The target is small ribosomal subunit protein bS6 from Dolosicoccus paucivorans: MQTRKYEILYIIRPDLGENDRKALVERFDAIIANSGAENLESKEWEKRRLAYEIKDYKEGLYHIMTFETASEEGLNEFTRLANYSRDILRFMITKQED

The starting design is a 91-residue minibinder: HKKKSKEEEEEEEEAKRRRRLALLDLMALFDPLGGPPQNVEEFFKMMDKFEKAIKESPKLASLMKKLEENPSEETMEEAAKLLMEYMEKQQ

Co-folded model of the target and the binder:
Amino acid sequence: MQTRKYEILYIIRPDLGENDRKALVERFDAIIANSGAENLESKEWEKRRLAYEIKDYKEGLYHIMTFETASEEGLNEFTRLANYSRDILRFMITKQED
Amino acid sequence: HKKKSKEEEEEEEEAKRRRRLALLDLMALFDPLGGPPQNVEEFFKMMDKFEKAIKESPKLASLMKKLEENPSEETMEEAAKLLMEYMEKQQ
């Protein structure tokens, strides 16, 4: 199995309190870390206006995770939980082809 | 040989990320069409199709650049319509 570098960009609803936002980020960081990912970096990127209103929100808080893993298990769990979450508006997973 | 400066590398990375943001905005329009991909394999297949469509359609590529520079619902709807038409032709 070959390790690949990934980037996950996701949009958090802008009206969460700081504690709730931090807990959300920590929960999704743990999903990736527990799957065996290495070199996980997780940072707030920016607050942006959306090109299209999502769930009645016109803006969102963009968050970026980068990490390396040989398994798609964490990516699939992230996808399932992010699709289910009421607090994540959209997300994108990118393979980094180095 | 040519050596990129730190500033040039940061600008290139930001441009790639803005393109990814435009693609992410475009994905928001698929909720009415059946919802988002259910696993990462479906996600990567969808993104590959989007990028292929943009590469092969000059009009769609132009709309994506407009979205990167100045997001708007009108431009997004126009891009989504062309993308849907492109993907139907590939069947």
């Amino acid at each position: 199995m070959q390790t690949r570098k990934y980037e996950i960009l996701y949009i958090i609803r802008p009206d969460l309190g700081e504690n709730d936002r931090k807990a959300l980020v920590e929960r999704f960081d743990a999903i990736i870390a527990n799957s065996g990912a290495e070199n996980l970096e997780s940072k707030e990127w920016e607050k942006r206006r959306l090109a299209y209103e999502i769930k009645d929100y016109k803006e969102g808080l963009y968050h970026i995770m980068t990490f390396e893993t040989a398994s798609e298990e964490g990516l699939n769990e992230f996808t399932r939980l992010a699709n289910y979450s009421r607090d994540i508006l959209r997300f994108m997973i990118t393979k980094q082809e180095d | 040989h040519k050596k990129k400066s730190k500033e040039e590398e940061e600008e290139e990375e930001e441009a790639k990320r803005r393109r990814r943001l435009a693609l992410l905005d475009l994905m928001a329009l698929f909720d009415p069409l059946g919802g988002p991909p259910q696993n990462v394999e479906e996600f990567f297949k969808m993104m590959d199709k989007f990028e292929k469509a943009i590469k092969e359609s000059p009009k769609l590529a132009s709309l994506m650049k407009k979205l990167e520079e100045n997001p708007s619902e009108e431009t997004m709807e126009e891009a989504a319509k062309l993308l849907m038409e492109y993907m139907e032709k590939q069947q």

The site centres on the target's strands, including Leu9, Trp45, Tyr62, Phe91, Met92 and Ile93, among charged Glu7, Glu46, Arg48, Arg90 and Lys95. A loop bearing Tyr52 and a helix bearing Leu75 and Asn76 complete it. All structures and binding effects here are computed, not measured. Each mutant alters the template, meaning the best binder so far.

Is R20K+E73D predicted to retain less affinity than the starting template? No, about the same. In binder helix 1, Lys20 keeps arginine's contact with target Met92 and adds a salt bridge to Glu7. In helix 4, the shorter Asp73 only grazes target Tyr52. Gain and loss may cancel, and the template stays.

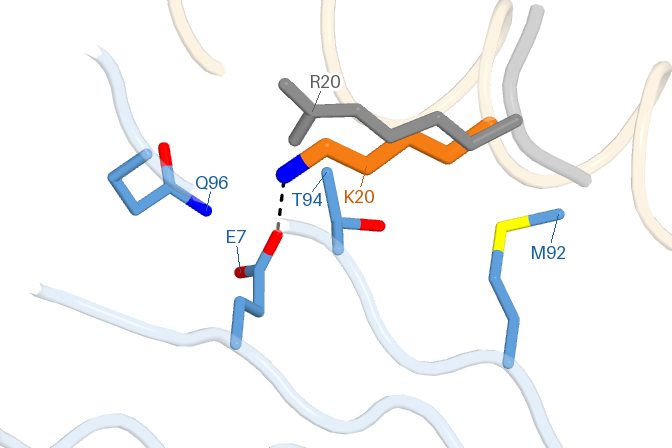
R20K near target Glu7, Met92, Thr94 and Gln96, with the old side chain gray, the new one orange and target residues blue. Each close-up shows one of several predicted models, with close polar atoms joined by dashes; the description keeps to bonds found in a majority of the models.

Would D31Q+F43A+F44I+M47A be preferred over the template? No, the template is predicted to bind better. The mutant cannot be placed reliably, so its contacts are unknown. The original phenylalanines in binder helix 2 cover target Tyr6, Met92, Ile93 and Lys95, and shrinking both, along with Met47, may remove too much hydrophobic surface.

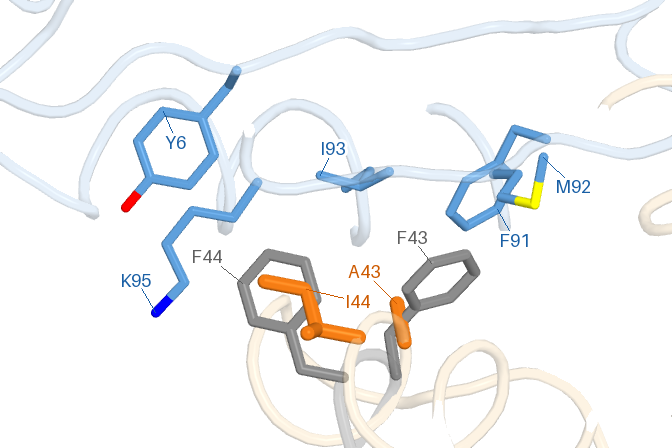
F44I and F43A near target Tyr6, Phe91, Met92, Ile93 and Lys95.

Is predicted binding stronger or weaker with A28D? Neither, and the template stands. Where helix 1's alanine hardly reaches target Arg90, aspartate forms a salt bridge with it and hydrogen-bonds to Tyr52. The cost of stripping water from these groups may offset the new bonds.

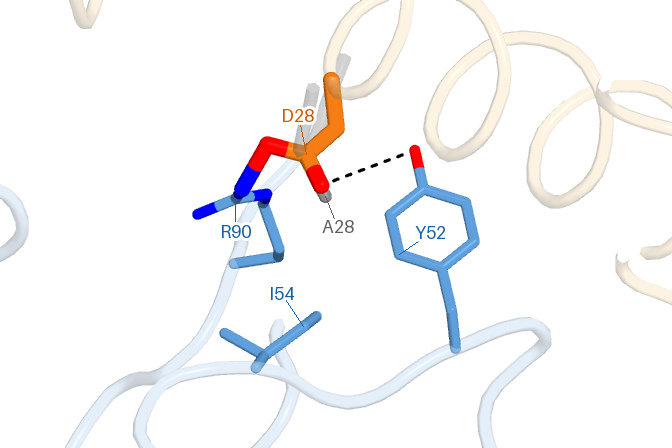
A28D near target Tyr52, Ile54 and Arg90.

Does R18L+L23F+D25P+P36H lose predicted affinity? Yes, and it is dropped. Replacing binder Arg18 removes a charge that sat near target Arg48, but no dependable binding arrangement emerges. Proline at 25 could disrupt helix 1, though the four mutations cannot be separated.

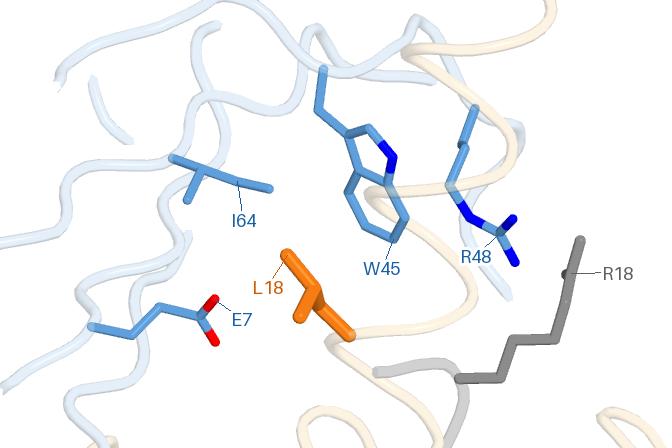
R18L, laid onto the earlier design's pose, near target Glu7, Trp45, Arg48 and Ile64.

Would Q38N+L67A be the better choice for engaging the target? No, neither it nor the template is predicted to bind better. The binder's loop residue Gln38 only brushes target Thr79 and Asn83, and Asn38 makes no lasting contact. Position 67, in helix 3, makes none with either side chain. Little changes, so the template remains.

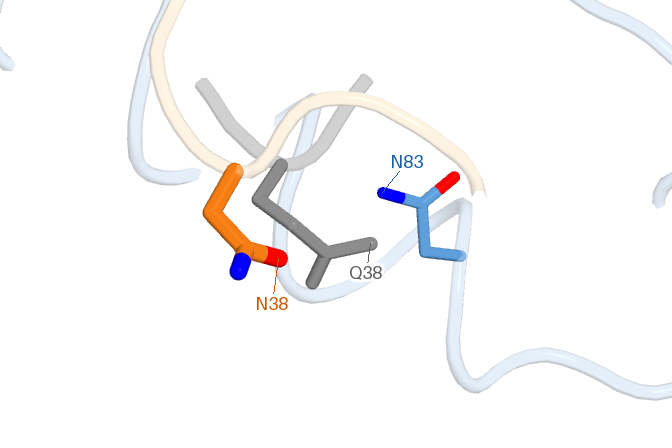
Q38N near target Asn83.

Does L23S+F43Y make modelled binding stronger or weaker? It is about equal, and the template is kept. Binder position 23 stays clear of the target. Tyr43 preserves the ring's packing on target Met92 and Ile93, reaches Phe91 and hydrogen-bonds to Ile93's backbone. However, the binder shifts and its Leu21 leaves target Leu9, perhaps cancelling the benefit.

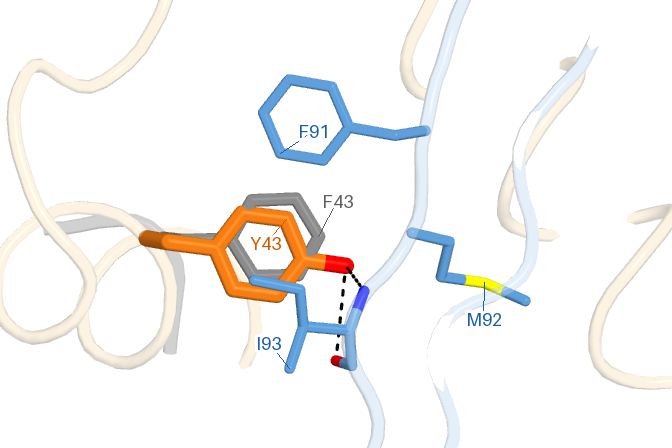
F43Y near target Phe91, Met92 and Ile93.

Is L29V+N70E expected to retain less affinity? No, it holds more and becomes the template. Val29 in helix 1 gives up leucine's contact with target Tyr52, and Glu70 in a loop loses asparagine's faint touch on Arg49. Neither explains the gain directly. Helix 1 may sit better, since binder Leu23 now meets target Met92 and binder Leu24 meets target Leu9.

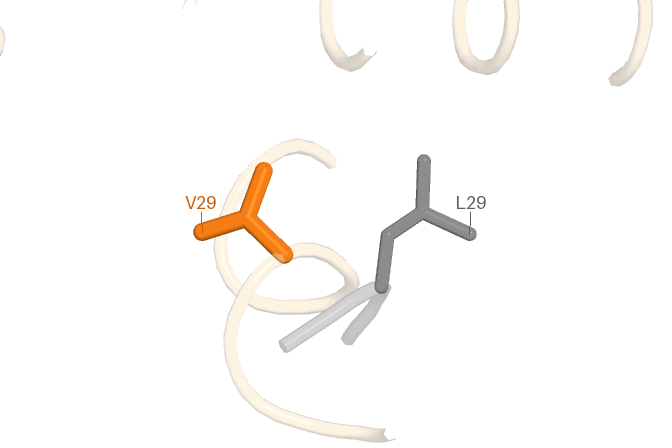
L29V, with the old binder laid onto the new pose and no target residue close enough to draw.

Would F44W be preferred over this template? No, the template binds better in the prediction. Binder Phe44 lies against target Tyr6, Leu75, Ile93 and Lys95. Tryptophan trades Leu75 for Thr94, while distant binder Glu73 loses its hold on target Ala51 and Tyr52. The larger ring may unsettle the overall fit.

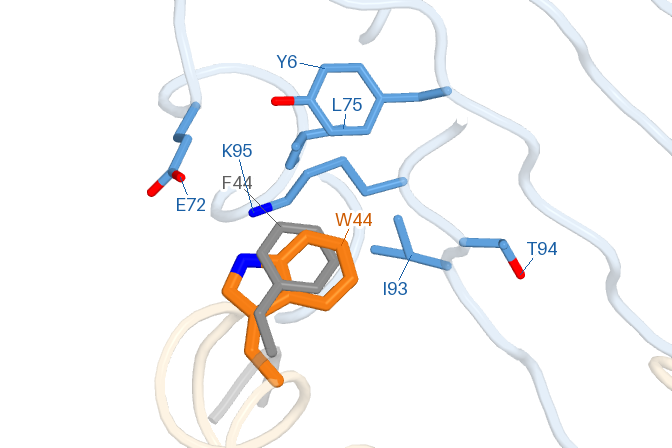
F44W near target Tyr6, Glu72, Leu75, Ile93, Thr94 and Lys95.

Which word suits the predicted binding of D31Y+F44M, stronger or weaker? Weaker, so it is set aside. Tyr31 in helix 1 rests on target Arg90 but cannot form aspartate's salt bridge. Flexible Met44 keeps target Ile93 and Lys95 while losing Tyr6 and Leu75. Either loss could matter.

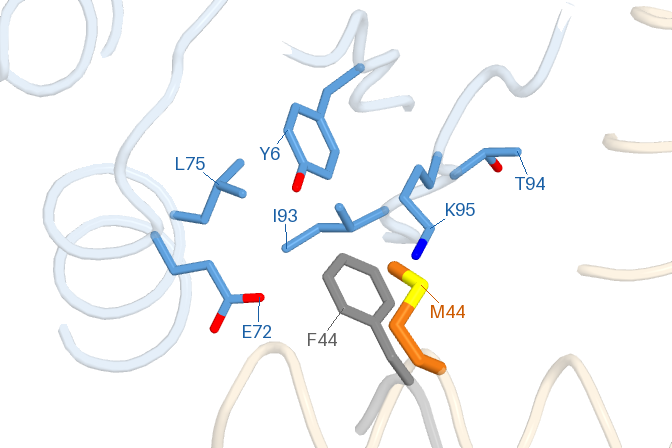
F44M near target Tyr6, Glu72, Leu75, Ile93, Thr94 and Lys95.

Does P37L+F44Y retain less computed affinity? Yes, far less, and it is discarded without a trustworthy model of the complex. Binder Pro37 scarcely touches target Thr79 but may shape the loop before helix 2. Tyrosine might also force a hydroxyl into the largely hydrophobic surroundings of Phe44.

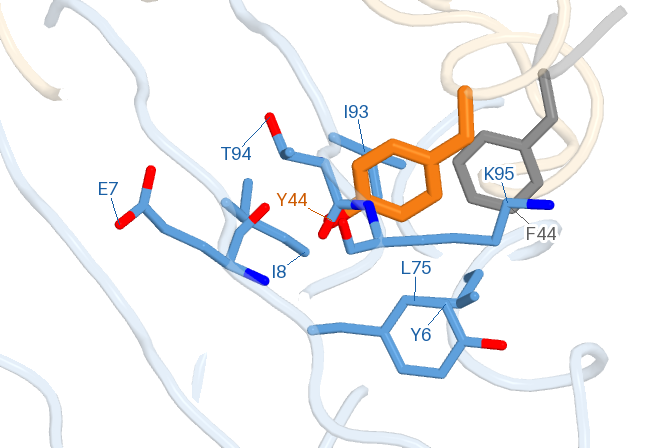
F44Y, laid onto the earlier design's pose, near target Tyr6, Glu7, Ile8, Leu75, Ile93, Thr94 and Lys95.

Would R17K be favored for engaging the target? Yes, it is predicted to bind better and is the new template. Like arginine, this helix 1 lysine lies against target Trp45, but it also forms a salt bridge with Glu46. That pairing apparently outweighs its proximity to positive target Arg48.

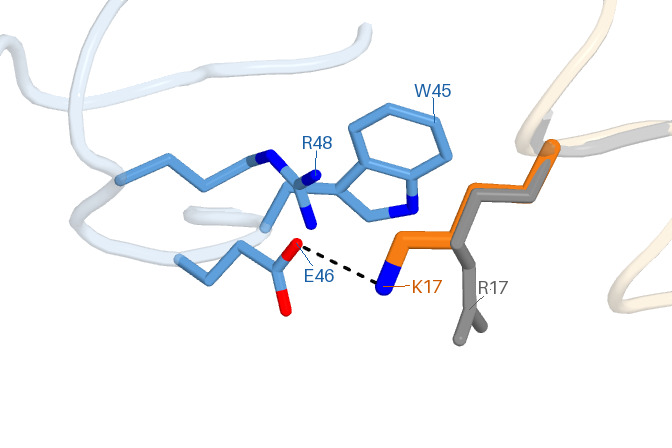
R17K near target Trp45, Glu46 and Arg48.

Is V40A+F44I modelled to bind more strongly or more weakly? More strongly, and both mutations carry forward. Binder Ala40 loses valine's contact with target Glu72 but keeps Leu75 and a backbone hydrogen bond to Asn76. Ile44 keeps target Tyr6 and Ile93, releasing Leu75 and Lys95. The smaller pair may let helix 2 settle, as binder Met47 now reaches target Thr94 and binder Asp48 pairs with target Lys95. F44I also appeared in an earlier weaker mutant, so its partners seem to matter.

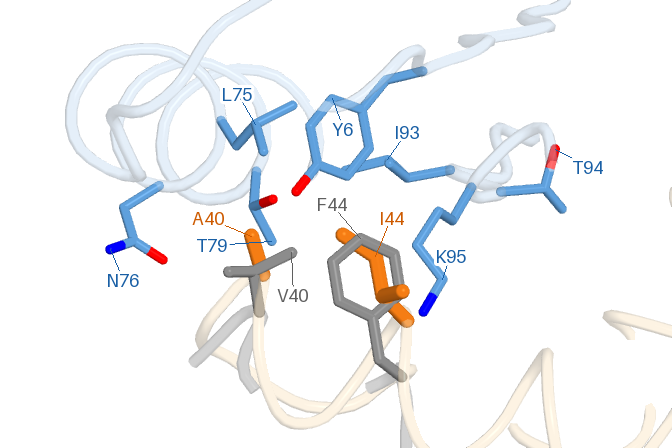
V40A and F44I near target Tyr6, Leu75, Asn76, Thr79, Ile93, Thr94 and Lys95.

Does L21A+E73D give up predicted affinity? Yes, a great deal, and the template stays. Binder Ala21 still touches target Trp45 and Arg48 but falls short of Tyr62, which leucine reaches. Asp73 lets go of target Tyr52. Since E73D was part of a neutral mutant earlier, the gap at 21 is the likelier cause.

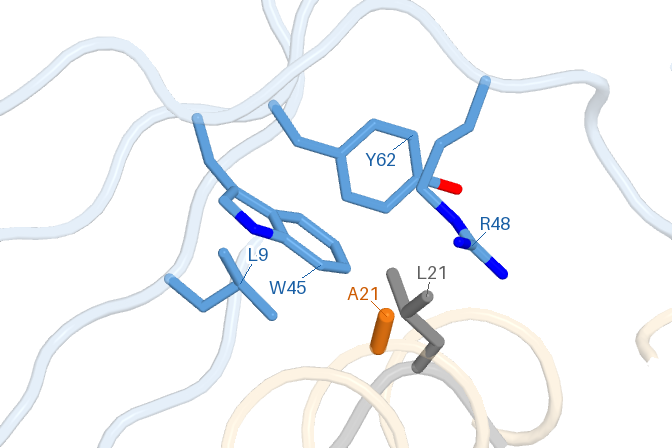
L21A near target Leu9, Trp45, Arg48 and Tyr62.

Would F43N+K52Q be chosen over the template? No, the template is predicted to bind far better. Binder position 52 stays off the target. Asn43 keeps target Met92 and Ile93 and hydrogen-bonds to Ile93's backbone, but loses Phe91. Tyrosine made that bond in a neutral mutant, which suggests that the missing ring is the problem.

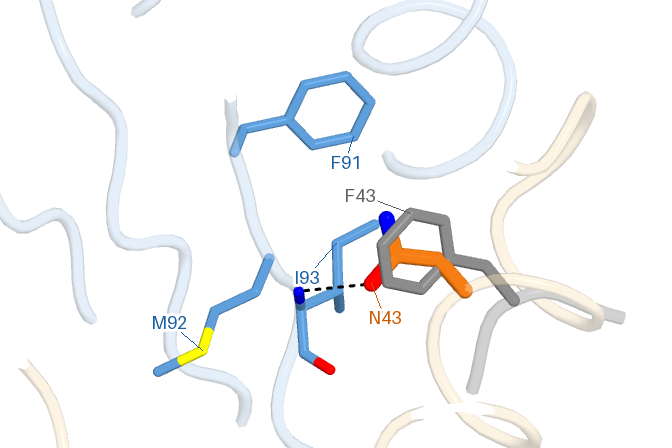
F43N near target Phe91, Met92 and Ile93.

Should we expect stronger or weaker binding from K17W+M76W? Much weaker, and neither mutation is kept. Binder Trp17 spreads over target Leu9, Trp45 and Ile64 but forfeits the salt bridge to Glu46. Trp76 in helix 4 rests on target Tyr52, as methionine does. Added bulk seems a poor exchange, especially as binder Asp48 also parts from target Lys95.

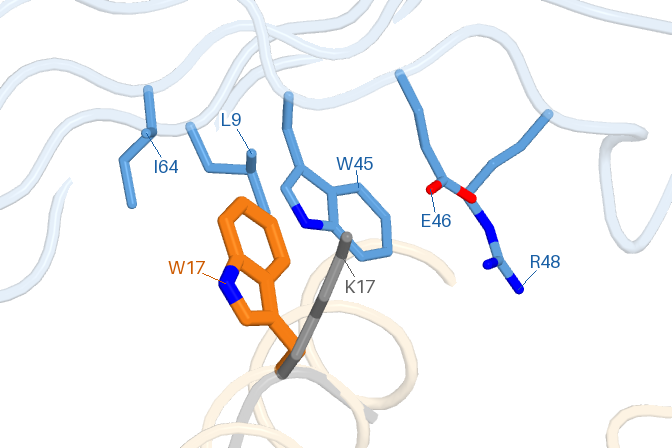
K17W near target Leu9, Trp45, Glu46, Arg48 and Ile64.

Is D25Y+I44H predicted to hold less affinity? Yes, far less, leaving the template in place. Binder Tyr25 keeps aspartate's contacts with target Tyr52, extends along Leu50 and Ala51, and hydrogen-bonds to Tyr62. His44 bonds to target Glu72 and touches Lys95 but abandons Tyr6 and Ile93. New polar bonds may not repay that lost hydrophobic packing.

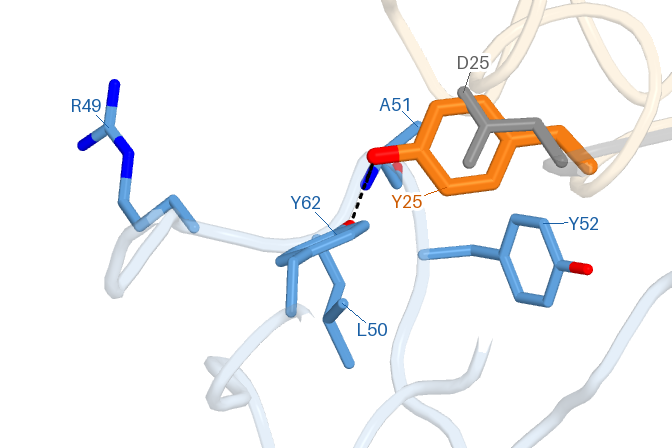
D25Y near target Arg49, Leu50, Ala51, Tyr52 and Tyr62.

Would K16Y+L21I+D25S+M27V be preferred? Yes, it is predicted to bind better and becomes the template. All four lie in binder helix 1. Tyr16 packs on target Trp45 and hydrogen-bonds to Glu7, where lysine had no lasting contact. Ile21 preserves packing on target Trp45, Arg48 and Tyr62, Ser25 keeps the backbone hydrogen bond to Tyr52, and Val27 touches Arg90 instead of Met92. Binder Glu14 also gains a salt bridge to target Arg48. No mutation can be credited alone.

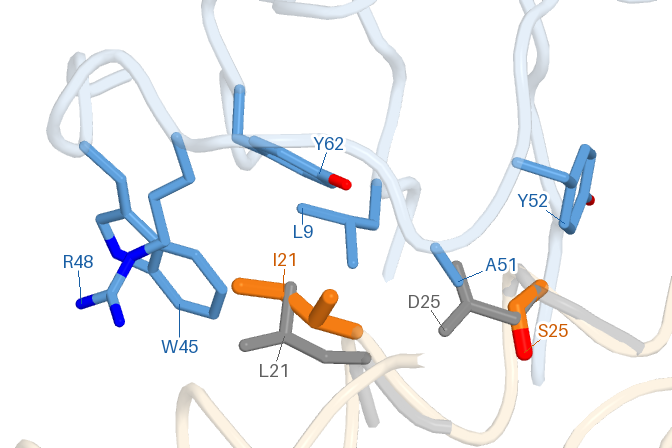
L21I and D25S near target Leu9, Trp45, Arg48, Ala51, Tyr52 and Tyr62.

Does R20M+A28S strengthen or weaken computed binding? It weakens it and is not adopted. Binder Met20 still packs on target Trp45 and Met92 but lacks arginine's salt bridge to Glu7 and hydrogen bond to Thr94. Ser28 touches target Tyr52 just as alanine does. With lysine tolerated at 20 earlier, the lost charge is the natural suspect.

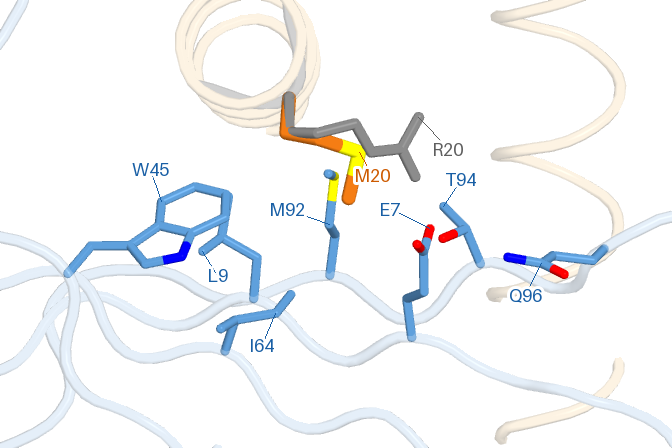
R20M near target Glu7, Leu9, Trp45, Ile64, Met92, Thr94 and Gln96.

Does K17R+L24F+D31Q+M76L retain less predicted affinity? Yes, far less, so it is rejected. Binder Arg17 loses the salt bridge to target Glu46 and sits near positive Lys43 and Arg48. Gln31 replaces the salt bridge to target Arg90 with a hydrogen bond, while Leu76 stays on Tyr52. Phe24 keeps leucine's contacts and adds target Tyr10, but may crowd the site. Reversing the helpful R17K probably contributes.

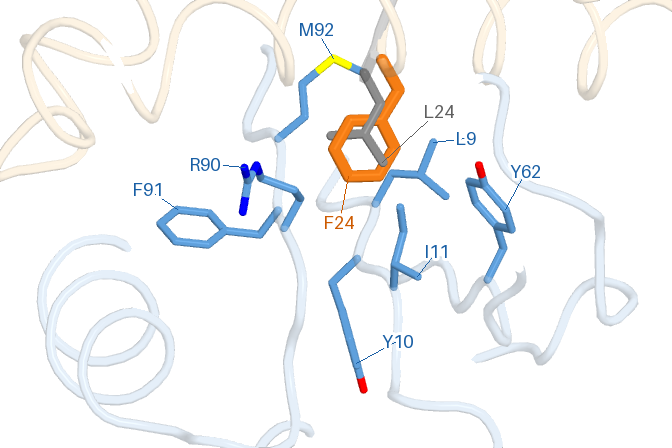
L24F near target Leu9, Tyr10, Ile11, Tyr62, Arg90, Phe91 and Met92.

The best design carries K16Y+R17K+L21I+D25S+M27V+L29V+V40A+F44I+N70E and is predicted to bind far better than the start, with a confidently modelled interface: HKKKSKEEEEEEEEAYKRRRIALLSLVAVFDPLGGPPQNAEEFIKMMDKFEKAIKESPKLASLMKKLEEEPSEETMEEAAKLLMEYMEKQQ

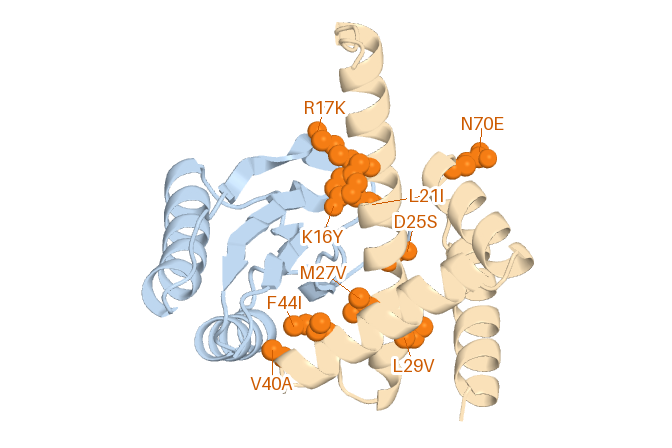
The whole final complex, with the target pale blue, the binder pale orange and side chains that differ from the start as orange spheres.

For this target, the predictions favor fitted hydrophobic side chains on the strands. Binder Leu24 covers target Leu9, Ile11, Tyr62, Phe91 and Met92, with leucine or isoleucine at binder position 21 reaching Tyr62. Helix 2 does well with an aromatic ring at 43, over target Phe91 and Met92, and with Ala40 paired with Ile44, facing target Leu75, Tyr6 and Ile93.

Around that core, they favor matched charges: binder Lys17 with target Glu46, Arg20 with Glu7, Asp31 with Arg90, Glu14 with Arg48 and Asp48 with Lys95. At the edges, binder Tyr16 meets target Trp45, and binder Ser25, Ala28, Glu73 and Met76 surround target Tyr52.

They argue against tryptophan at binder position 44 and arginine in place of Lys17. Less certainly, because other mutations came along, they disfavor shrinking 21 or 43, polar groups at 44, proline within helix 1, and removing the charge at 17, 20 or 31.